The target is a bacterial PIN domain-containing protein.

Target sequence: MKIYLDNCCFNRPFDDQLQLRILLESEAKLRIQENIRSGTFELVWSYILDYENSQNPFLERREQIIKWRRYSDKDIEENEEVLNIASMIMKHGIKKLDSLHLACAIEANTDYFLTTDDGVIKKAKYIKNIQIVDPIAFIKEVNI

Starting nanobody binder, numbered sequentially along the chain: EVQLVESGGGLVQAGGSLRLSCVASGITIGKRLMAWYRQPPGNERDWVATIIGSLTNYADSVKGRFTVSRDNAKNTLYLQMNSLEPEDTATYYCWDYYPGIWGQGTLVTVSS

Folding the sequences together gives this model.
């Protein structure tokens, strides 16, 4: 099973969310991480993940996220097909970076795109050939 | 051995322009994630610009005035700085994201 984690799925949710949602998201992320380390899930990496991580002003968080690159089985670089897919996704009103993330995941033949961005999830009906889910829904679906 | 060497700094009048160069050796720049940072006197390093593949981004303070680019034939990263202001005075560093290599820096001084 190949999975692509949007950048938000590497970080813990910020304060001021519902406490139950924070606990459930943290538990789901830990289970996903365990299955990446064990090789149960194939992690897809991309140049867009490197780009977003490089913009993080907190060095410790940058270094923690970079460590996940070593578990990836695919690392998608910029190419014409990625740019073309992203352009088509943007026509549905999805922002450029989100469209590039999705395009990389599609180019890698990823089964699941994991994100906590509700805006992307709401527009998932326009995106074919990949399942777009939040981490909690993912854990329930794959029963881990 | 991997090295990044910046050049092109100097003294310039406000409103002027400079082009900084960062020559890489021991690696091929290619599509790699590279960035420019600057350190104003007595302050911490601030992010200026990033380039990876065809994607670029800039700090709000330099948007529209600075342009990052690269020349793969010369294995060189550039920062074109236009409409310079005294607040742009700093030592400018180029940075290679992975494995995290810094150049030694080049000083830019903008006088009013």
């Amino acid at each position: 099973m190949k999975i692509y984690l949007d950048n938000c799925c590497f970080n813990r949710p910020f304060d001021d969310q519902l406490q139950l949602r924070i606990l459930l998201e943290s538990e789901a992320k830990l289970r996903i991480q365990e299955n990446i380390r064990s090789g149960t899930f194939e992690l897809v990496w991309s140049y867009i993940l490197d780009y977003e991580n490089s913009q993080n002003p907190f060095l410790e968080r940058r270094e923690q996220i970079i460590k996940w690159r070593r578990y990836s089985d695919k690392d998608i670089e910029e190419n014409e097909e990625v740019l073309n897919i992203a352009s088509m996704i943007m026509k549905h009103g999805i922002k450029k970076l989100d469209s590039l993330h999705l395009a990389c995941a599609i180019e890698a033949n990823t089964d699941y795109f994991l994100t906590t961005d509700d805006g992307v999830i709401k527009k998932a009906k326009y995106i074919k050939n990949i399942q777009i889910v939040d981490p909690i829904a993912f854990i329930k679906e794959v029963n881990i | 051995e991997v090295q990044l060497v910046e050049s092109g700094g100097g003294l310039v009048q406000a409103g002027g322009s400079l082009r900084l160069s960062c020559v890489a050796s021991g690696i091929t720049i290619g599509k790699r994630l590279m960035a420019w940072y600057r350190q104003p006197p007595g302050n911490e390093r601030d992010w200026v610009a990033t380039i990876i593949g065809s994607l670029t981004n800039y700090a709000d303070s330099v948007k529209g005035r600075f342009t990052v680019s690269r020349d793969n034939a010369k294995n060189t990263l550039y920062l074109q700085m236009n409409s310079l202001e005294p607040e742009d005075t700093a030592t400018y560093y180029c940075w290679d994201y992975y494995p995290g290599i810094w150049g030694q820096g080049t000083l830019v001084t903008v006088s009013s």

Every structure and binding outcome here is computed, and none has been measured.

## Design 1: position 30

Q: Say we put serine in place of the binder's Gly30. Gain, loss, or no real change in binding?

A: A predicted gain, making this the baseline. Neither residue holds a target contact, so serine may act by stiffening CDR1. Neighbouring Lys31 trades a hydrogen bond to the target's Glu78 backbone for packing and a salt bridge with Glu77, while binder Trp47 and Thr50 release target Gln55.

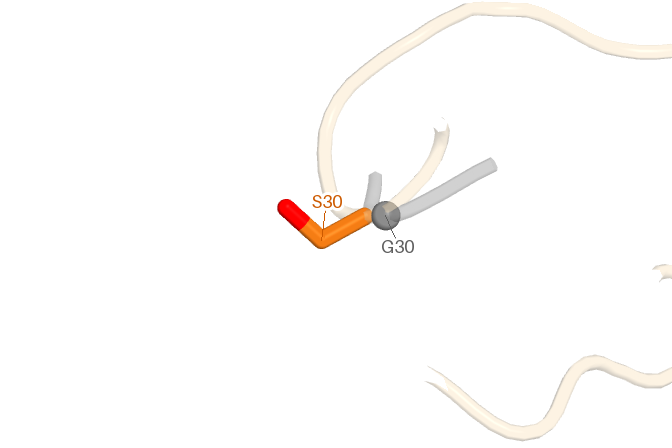
Serine in place of Gly30, with no target residue near enough to draw; close-ups show old side chains gray, new ones orange and target residues blue. Here and below, any dashes link polar atoms that lie close in one sampled model; some don't hold up in repeat predictions, and the text doesn't count them.

## Design 2: positions 34, 52 and 53

Q: What happens with leucine in place of Met34, phenylalanine in place of Ile52 and alanine in place of Gly53?

A: Predicted binding improves, and all three edits join the baseline. Phe52 keeps isoleucine's partners, target Tyr47 and Tyr51, which may suit an aromatic ring. Ala53 rests against target Tyr47 and Glu78, where glycine only grazed Glu78. Leu34, like methionine, makes no lasting contact. No single edit can take the credit.

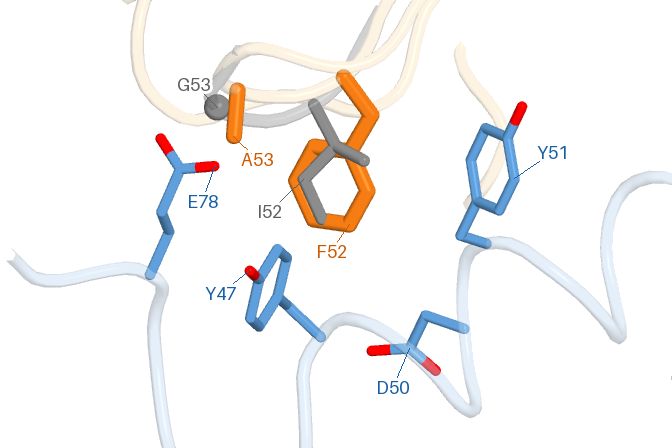
Phe52 and Ala53 with target Tyr47, Tyr51 and Glu78.

## Design 3: positions 33 and 55

Q: With asparagine in place of Leu33 and glutamine in place of Leu55, is the binder predicted to bind more strongly?

A: No, far more weakly, and it cannot be placed reliably. Leu33 lay against target Asp50 and Ser54, and Leu55 against Tyr47 and Tyr51. Polar amides probably cover these surfaces less well.

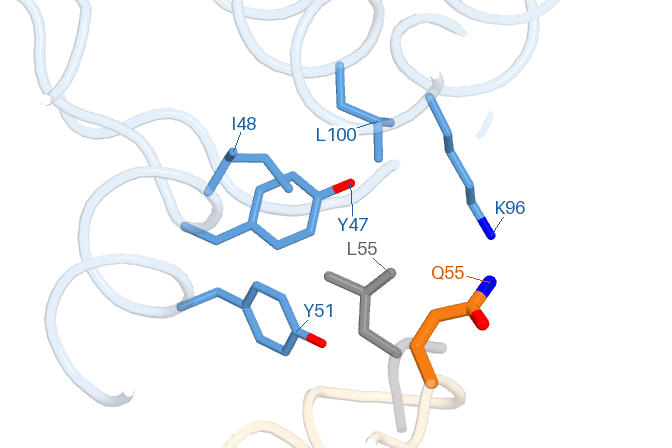
Gln55, laid onto the earlier pose, near target Tyr47 and Tyr51.

## Design 4: positions 33, 52 and 97

Q: How is recognition affected by methionine in place of Leu33, valine in place of Phe52 and isoleucine in place of Tyr97?

A: Predicted recognition suffers badly, leaving the pose uncertain. Valine offers the target's tyrosines less surface, and methionine reshapes the contact with Asp50 and Ser54. Isoleucine lacks the ring that covered target Asp50, Ser54 and Ile66, and cannot supply tyrosine's side-chain hydrogen bonding near Asn53. Any of these could matter.

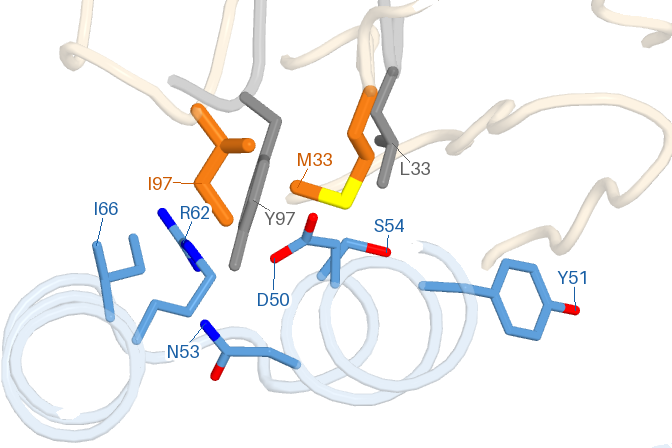
Ile97 and Met33 with target Asp50, Asn53, Ser54 and Ile66.

## Design 5: positions 52, 54 and 98

Q: Is a binder with tryptophan in place of Phe52, lysine in place of Ser54 and phenylalanine in place of Tyr98 stronger or weaker than the baseline?

A: Much weaker in the model, with no dependable pose. Tryptophan may crowd target Tyr47 and Tyr51. Lysine's charge complements target Glu78, but its length may spoil serine's close hydrogen bonding there. Phenylalanine retains the ring that met target Ile66, though the edits remain untested separately.

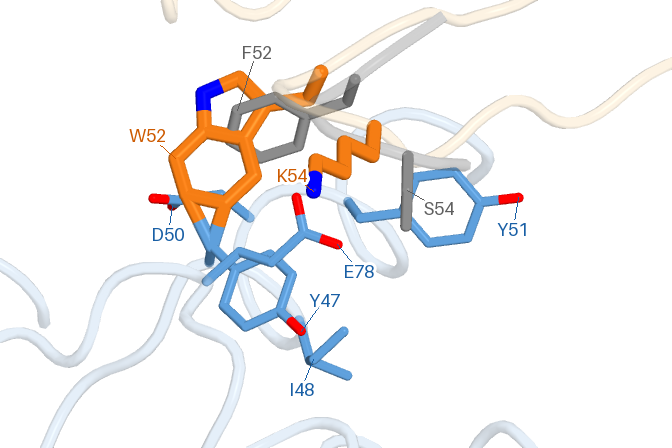
Trp52 and Lys54 with target Tyr47, Tyr51 and Glu78.

## Design 6: positions 53 and 100

Q: Say we engineer tyrosine in place of Ala53 and aspartate in place of Gly100. Gain, loss, or no real change?

A: A computed gain, and both edits enter the baseline. Tyr53 brings a larger surface to alanine's partners, target Tyr47 and Glu78. In CDR3, Asp100 forms a salt bridge with target Arg62 where glycine had no stable contact. Binder Trp95 also settles against target Ser54, and Tyr97 against Asn53.

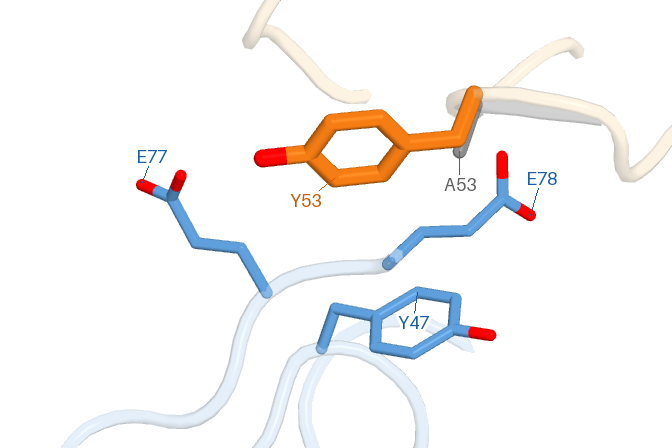
Tyr53, replacing alanine, with target Tyr47, Glu77 and Glu78.

## Design 7: position 53

Q: What happens if we go with alanine in place of Tyr53?

A: Predicted binding weakens, which shows that tyrosine contributes in its own right. Alanine still touches target Tyr47 and Glu78, presumably over less area, and binder Leu55 loses its hold on Tyr47.

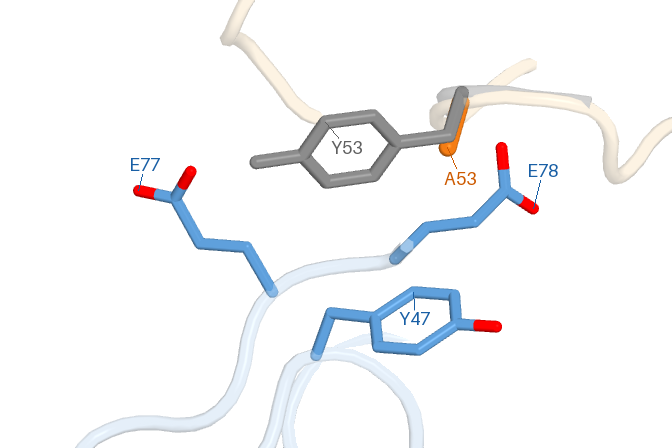
Ala53, replacing tyrosine, with target Tyr47, Glu77 and Glu78.

## Design 8: position 32

Q: Is the variant with serine in place of Arg32 predicted to bind more strongly?

A: No, it is predicted to bind more weakly. Neither residue maintains a target contact, but binder Lys31 loses its salt bridge to target Glu77. Arginine may help arrange CDR1 so that its neighbour can reach.

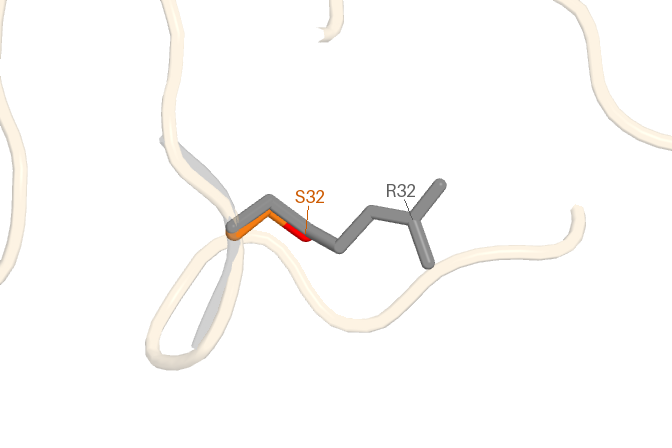
Serine in place of Arg32, with no target residue near enough to draw.

## Design 9: positions 53 and 56

Q: What do alanine in place of Tyr53 and serine in place of Thr56 do to recognition?

A: Modelled recognition suffers, much as with alanine alone. Ala53 still meets target Tyr47 and Glu78, while Ser56, like threonine, only brushes Tyr51. The missing ring probably explains the loss.

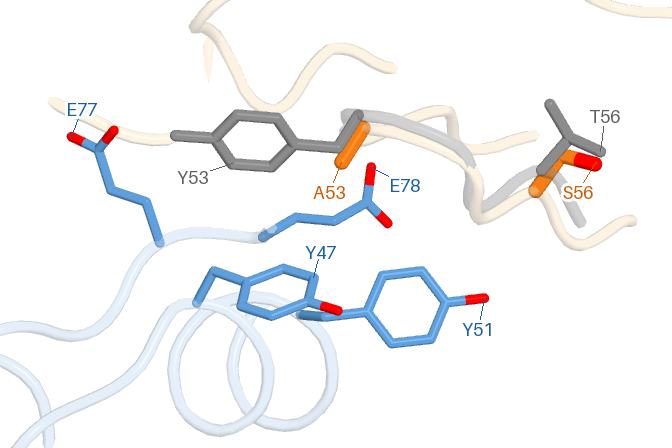
Ala53 and Ser56 with target Tyr47, Tyr51 and Glu78.

## Design 10: positions 28, 32 and 53

Q: With leucine in place of Thr28, serine in place of Arg32 and alanine in place of Tyr53, is the binder stronger or weaker than the baseline?

A: Far weaker, by prediction. Positions 28 and 32 hold no target contact before or after, yet Lys31's bridge to target Glu77 disappears. Alanine again offers Tyr47 and Glu78 less surface.

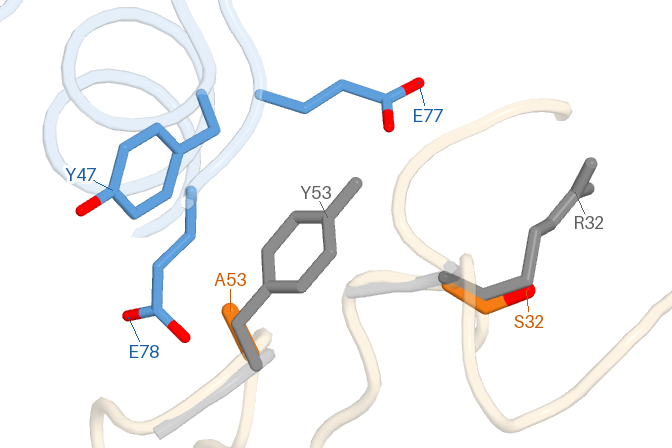
Ala53 and Ser32 with target Tyr47, Glu77 and Glu78.

## Design 11: positions 32 and 53

Q: Say we make only serine in place of Arg32 and alanine in place of Tyr53. Gain, loss, or no real change?

A: A large predicted loss, so Leu28 is not needed to explain the previous result. Lys31's bridge again breaks, and the ring at 53 is gone. The two penalties seem to accumulate, perhaps because both loosen the grip around target Glu77 and Glu78.

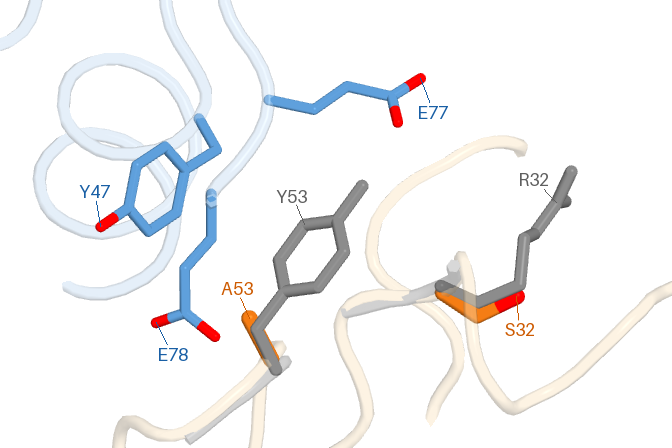
Ala53 and Ser32 near target Tyr47, Glu77 and Glu78.

## Design 12: positions 54 and 57

Q: What happens with leucine in place of Ser54 and phenylalanine in place of Asn57?

A: Predicted binding gets much weaker, and no trustworthy pose emerges. Binder Ser54 hydrogen-bonded to target Glu78 through both backbone and side chain, and leucine has no hydroxyl to offer. Asn57 only skimmed target Tyr51 and Gln55, but a bulky ring there could also interfere.

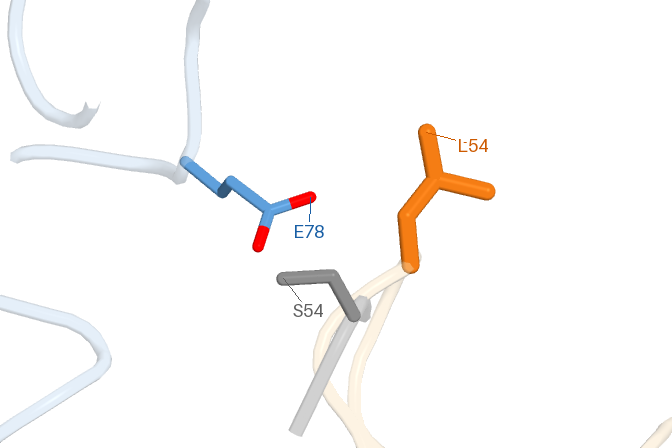
Leu54, replacing serine, with target Glu78.

## Design 13: positions 53 and 100

Q: Are glycine in place of Tyr53 and asparagine in place of Asp100 predicted to strengthen binding?

A: No, they are predicted to weaken it. Glycine leaves target Tyr47 and scarcely reaches Glu78. Neutral Asn100 lies against target Leu59 instead of pairing with Arg62, and Lys31's bridge to Glu77 also goes. The cost of removing the charge is not isolated.

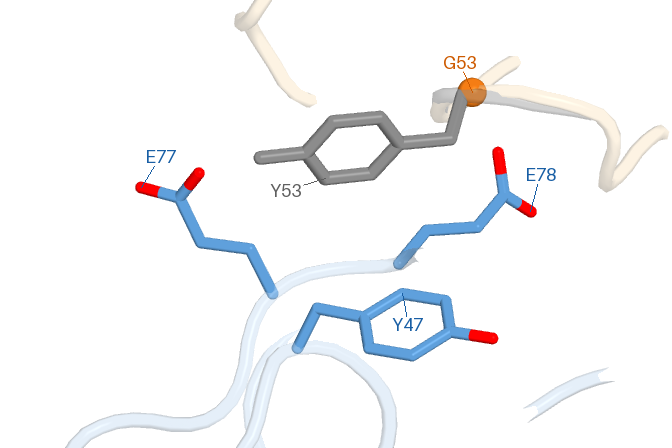
Gly53, replacing tyrosine, with target Tyr47, Glu77 and Glu78.

## Design 14: position 53

Q: How does histidine in place of Tyr53 affect recognition?

A: Computed recognition declines. Histidine keeps the same partners, target Tyr47 and Glu78, so the contacts alone do not explain this. As with alanine, the smaller side chain may fill the space less well.

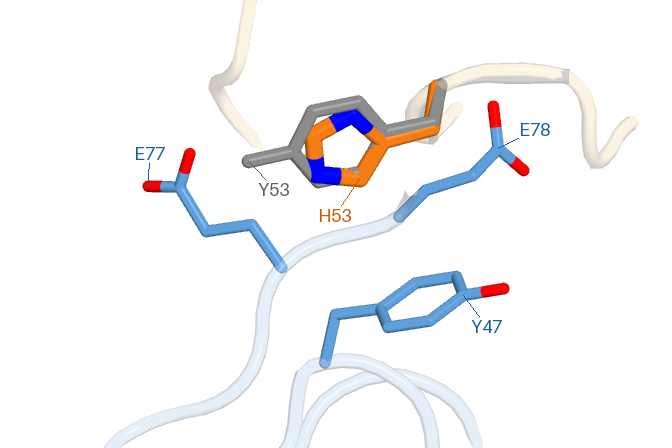
His53, replacing tyrosine, with target Tyr47, Glu77 and Glu78.

## Design 15: positions 54 and 95

Q: Is the binder stronger or weaker with arginine in place of Ser54 and glutamate in place of Trp95?

A: Much weaker, the model suggests. Arg54 lies along target Glu78 and Leu83 and forms a salt bridge with Glu80, but gives up serine's hydrogen bonds to Glu78. Glu95 loses tryptophan's contacts with target Ser54 and Arg62. Binder Asn57 gains a hydrogen bond to target Gln55, while Leu33, Leu55 and Tyr97 each shed some packing. The new polar contacts apparently cannot repay the lost fit.

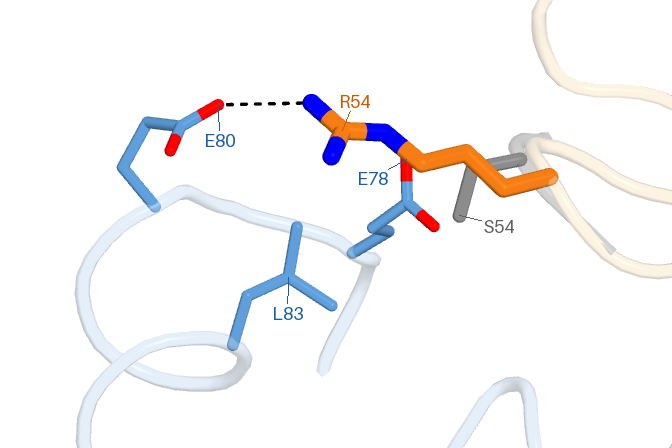
Arg54, replacing serine, with target Glu78, Glu80 and Leu83.

## Design 16: positions 53 and 97

Q: Say we try phenylalanine in place of Tyr53 and glutamate in place of Tyr97. Gain, loss, or no real change?

A: A heavy predicted loss, with the pose unresolved. Phenylalanine removes just a hydroxyl beside target Tyr47 and Glu78. Glutamate is the likelier cause, since it removes the ring spanning target Asp50, Asn53, Ser54 and Ile66 and brings negative charge near Asp50.

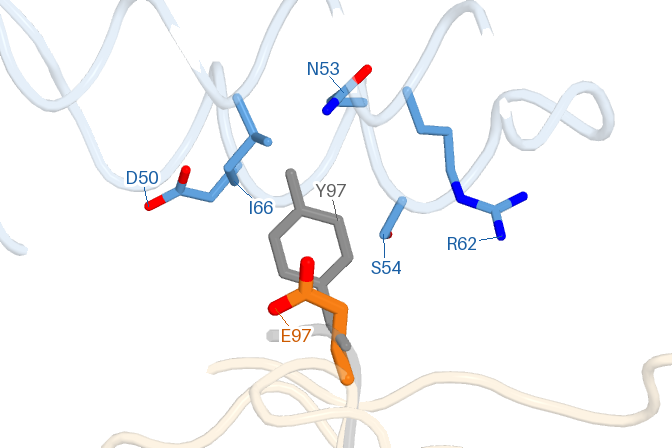
Glu97, replacing tyrosine, with target Asp50, Asn53, Ser54 and Ile66.

## Design 17: positions 53 and 97

Q: What happens with arginine in place of Tyr53 and asparagine in place of Tyr97?

A: Predicted binding falls sharply, again without a reliable pose. Arginine removes the ring beside target Tyr47. Asparagine can hydrogen-bond but is probably too short to reproduce Tyr97's packing and bond to target Asn53. Isoleucine, glutamate and asparagine all accompany large losses at 97, although always alongside other edits.

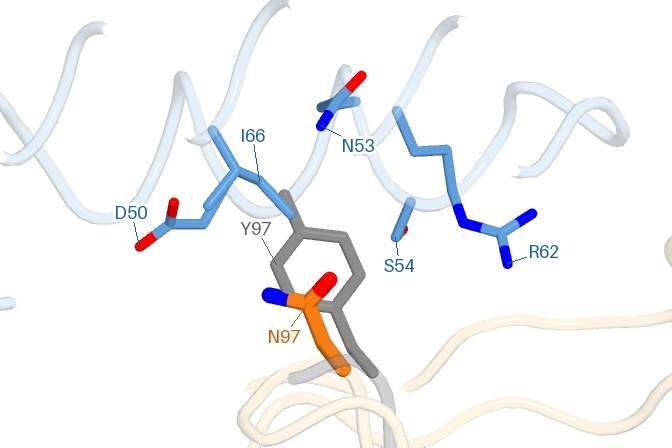
Asn97, replacing tyrosine, with target Asp50, Asn53, Ser54 and Ile66.

## What the predictions favor

The best overall is design 6, carrying Ser30, Leu34, Phe52, Tyr53 and Asp100. Its interface is confidently modelled, and it is predicted to bind far better than the start.

Final sequence: EVQLVESGGGLVQAGGSLRLSCVASGITISKRLLAWYRQPPGNERDWVATIFYSLTNYADSVKGRFTVSRDNAKNTLYLQMNSLEPEDTATYYCWDYYPDIWGQGTLVTVSS

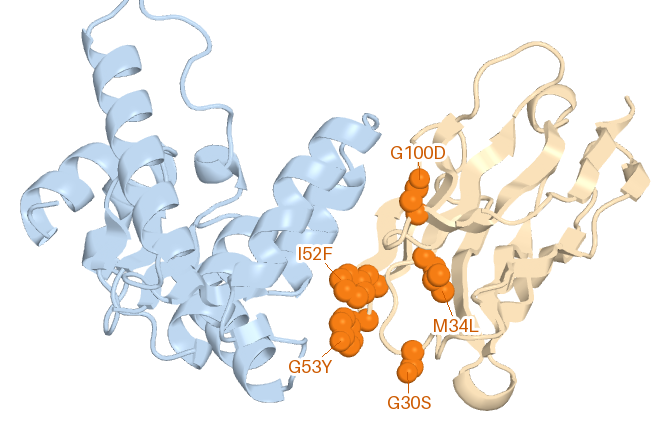
The final complex, with the target pale blue, the binder pale orange and side chains that differ from the start as orange spheres.

The predictions favor hydrophobic and aromatic cover for the target's Tyr47 and Tyr51, supplied by binder Leu33, Phe52, Tyr53 and Leu55, with Thr50 alongside. Tyrosine at 53 has the most direct support, outperforming alanine and histidine. In CDR3 they favor large rings: Tyr97 across target Asp50, Asn53, Ser54 and Ile66, Trp95 against Ser54 and Arg62, and Tyr98 on Ile66.

Around this core, the models prefer a small hydrogen-bonding serine at binder position 54 for target Glu78, positive Lys31 for Glu77 and negative Asp100 for Arg62. Ser30 and Arg32 appear to help indirectly.

They argue against shrinking Tyr53 or swapping Arg32 for serine, especially together. Less certainly, because the edits came in groups, they disfavor polar replacements for the interface leucines, valine or tryptophan at 52, bulky side chains at 54, and removing the rings at 95 or 97.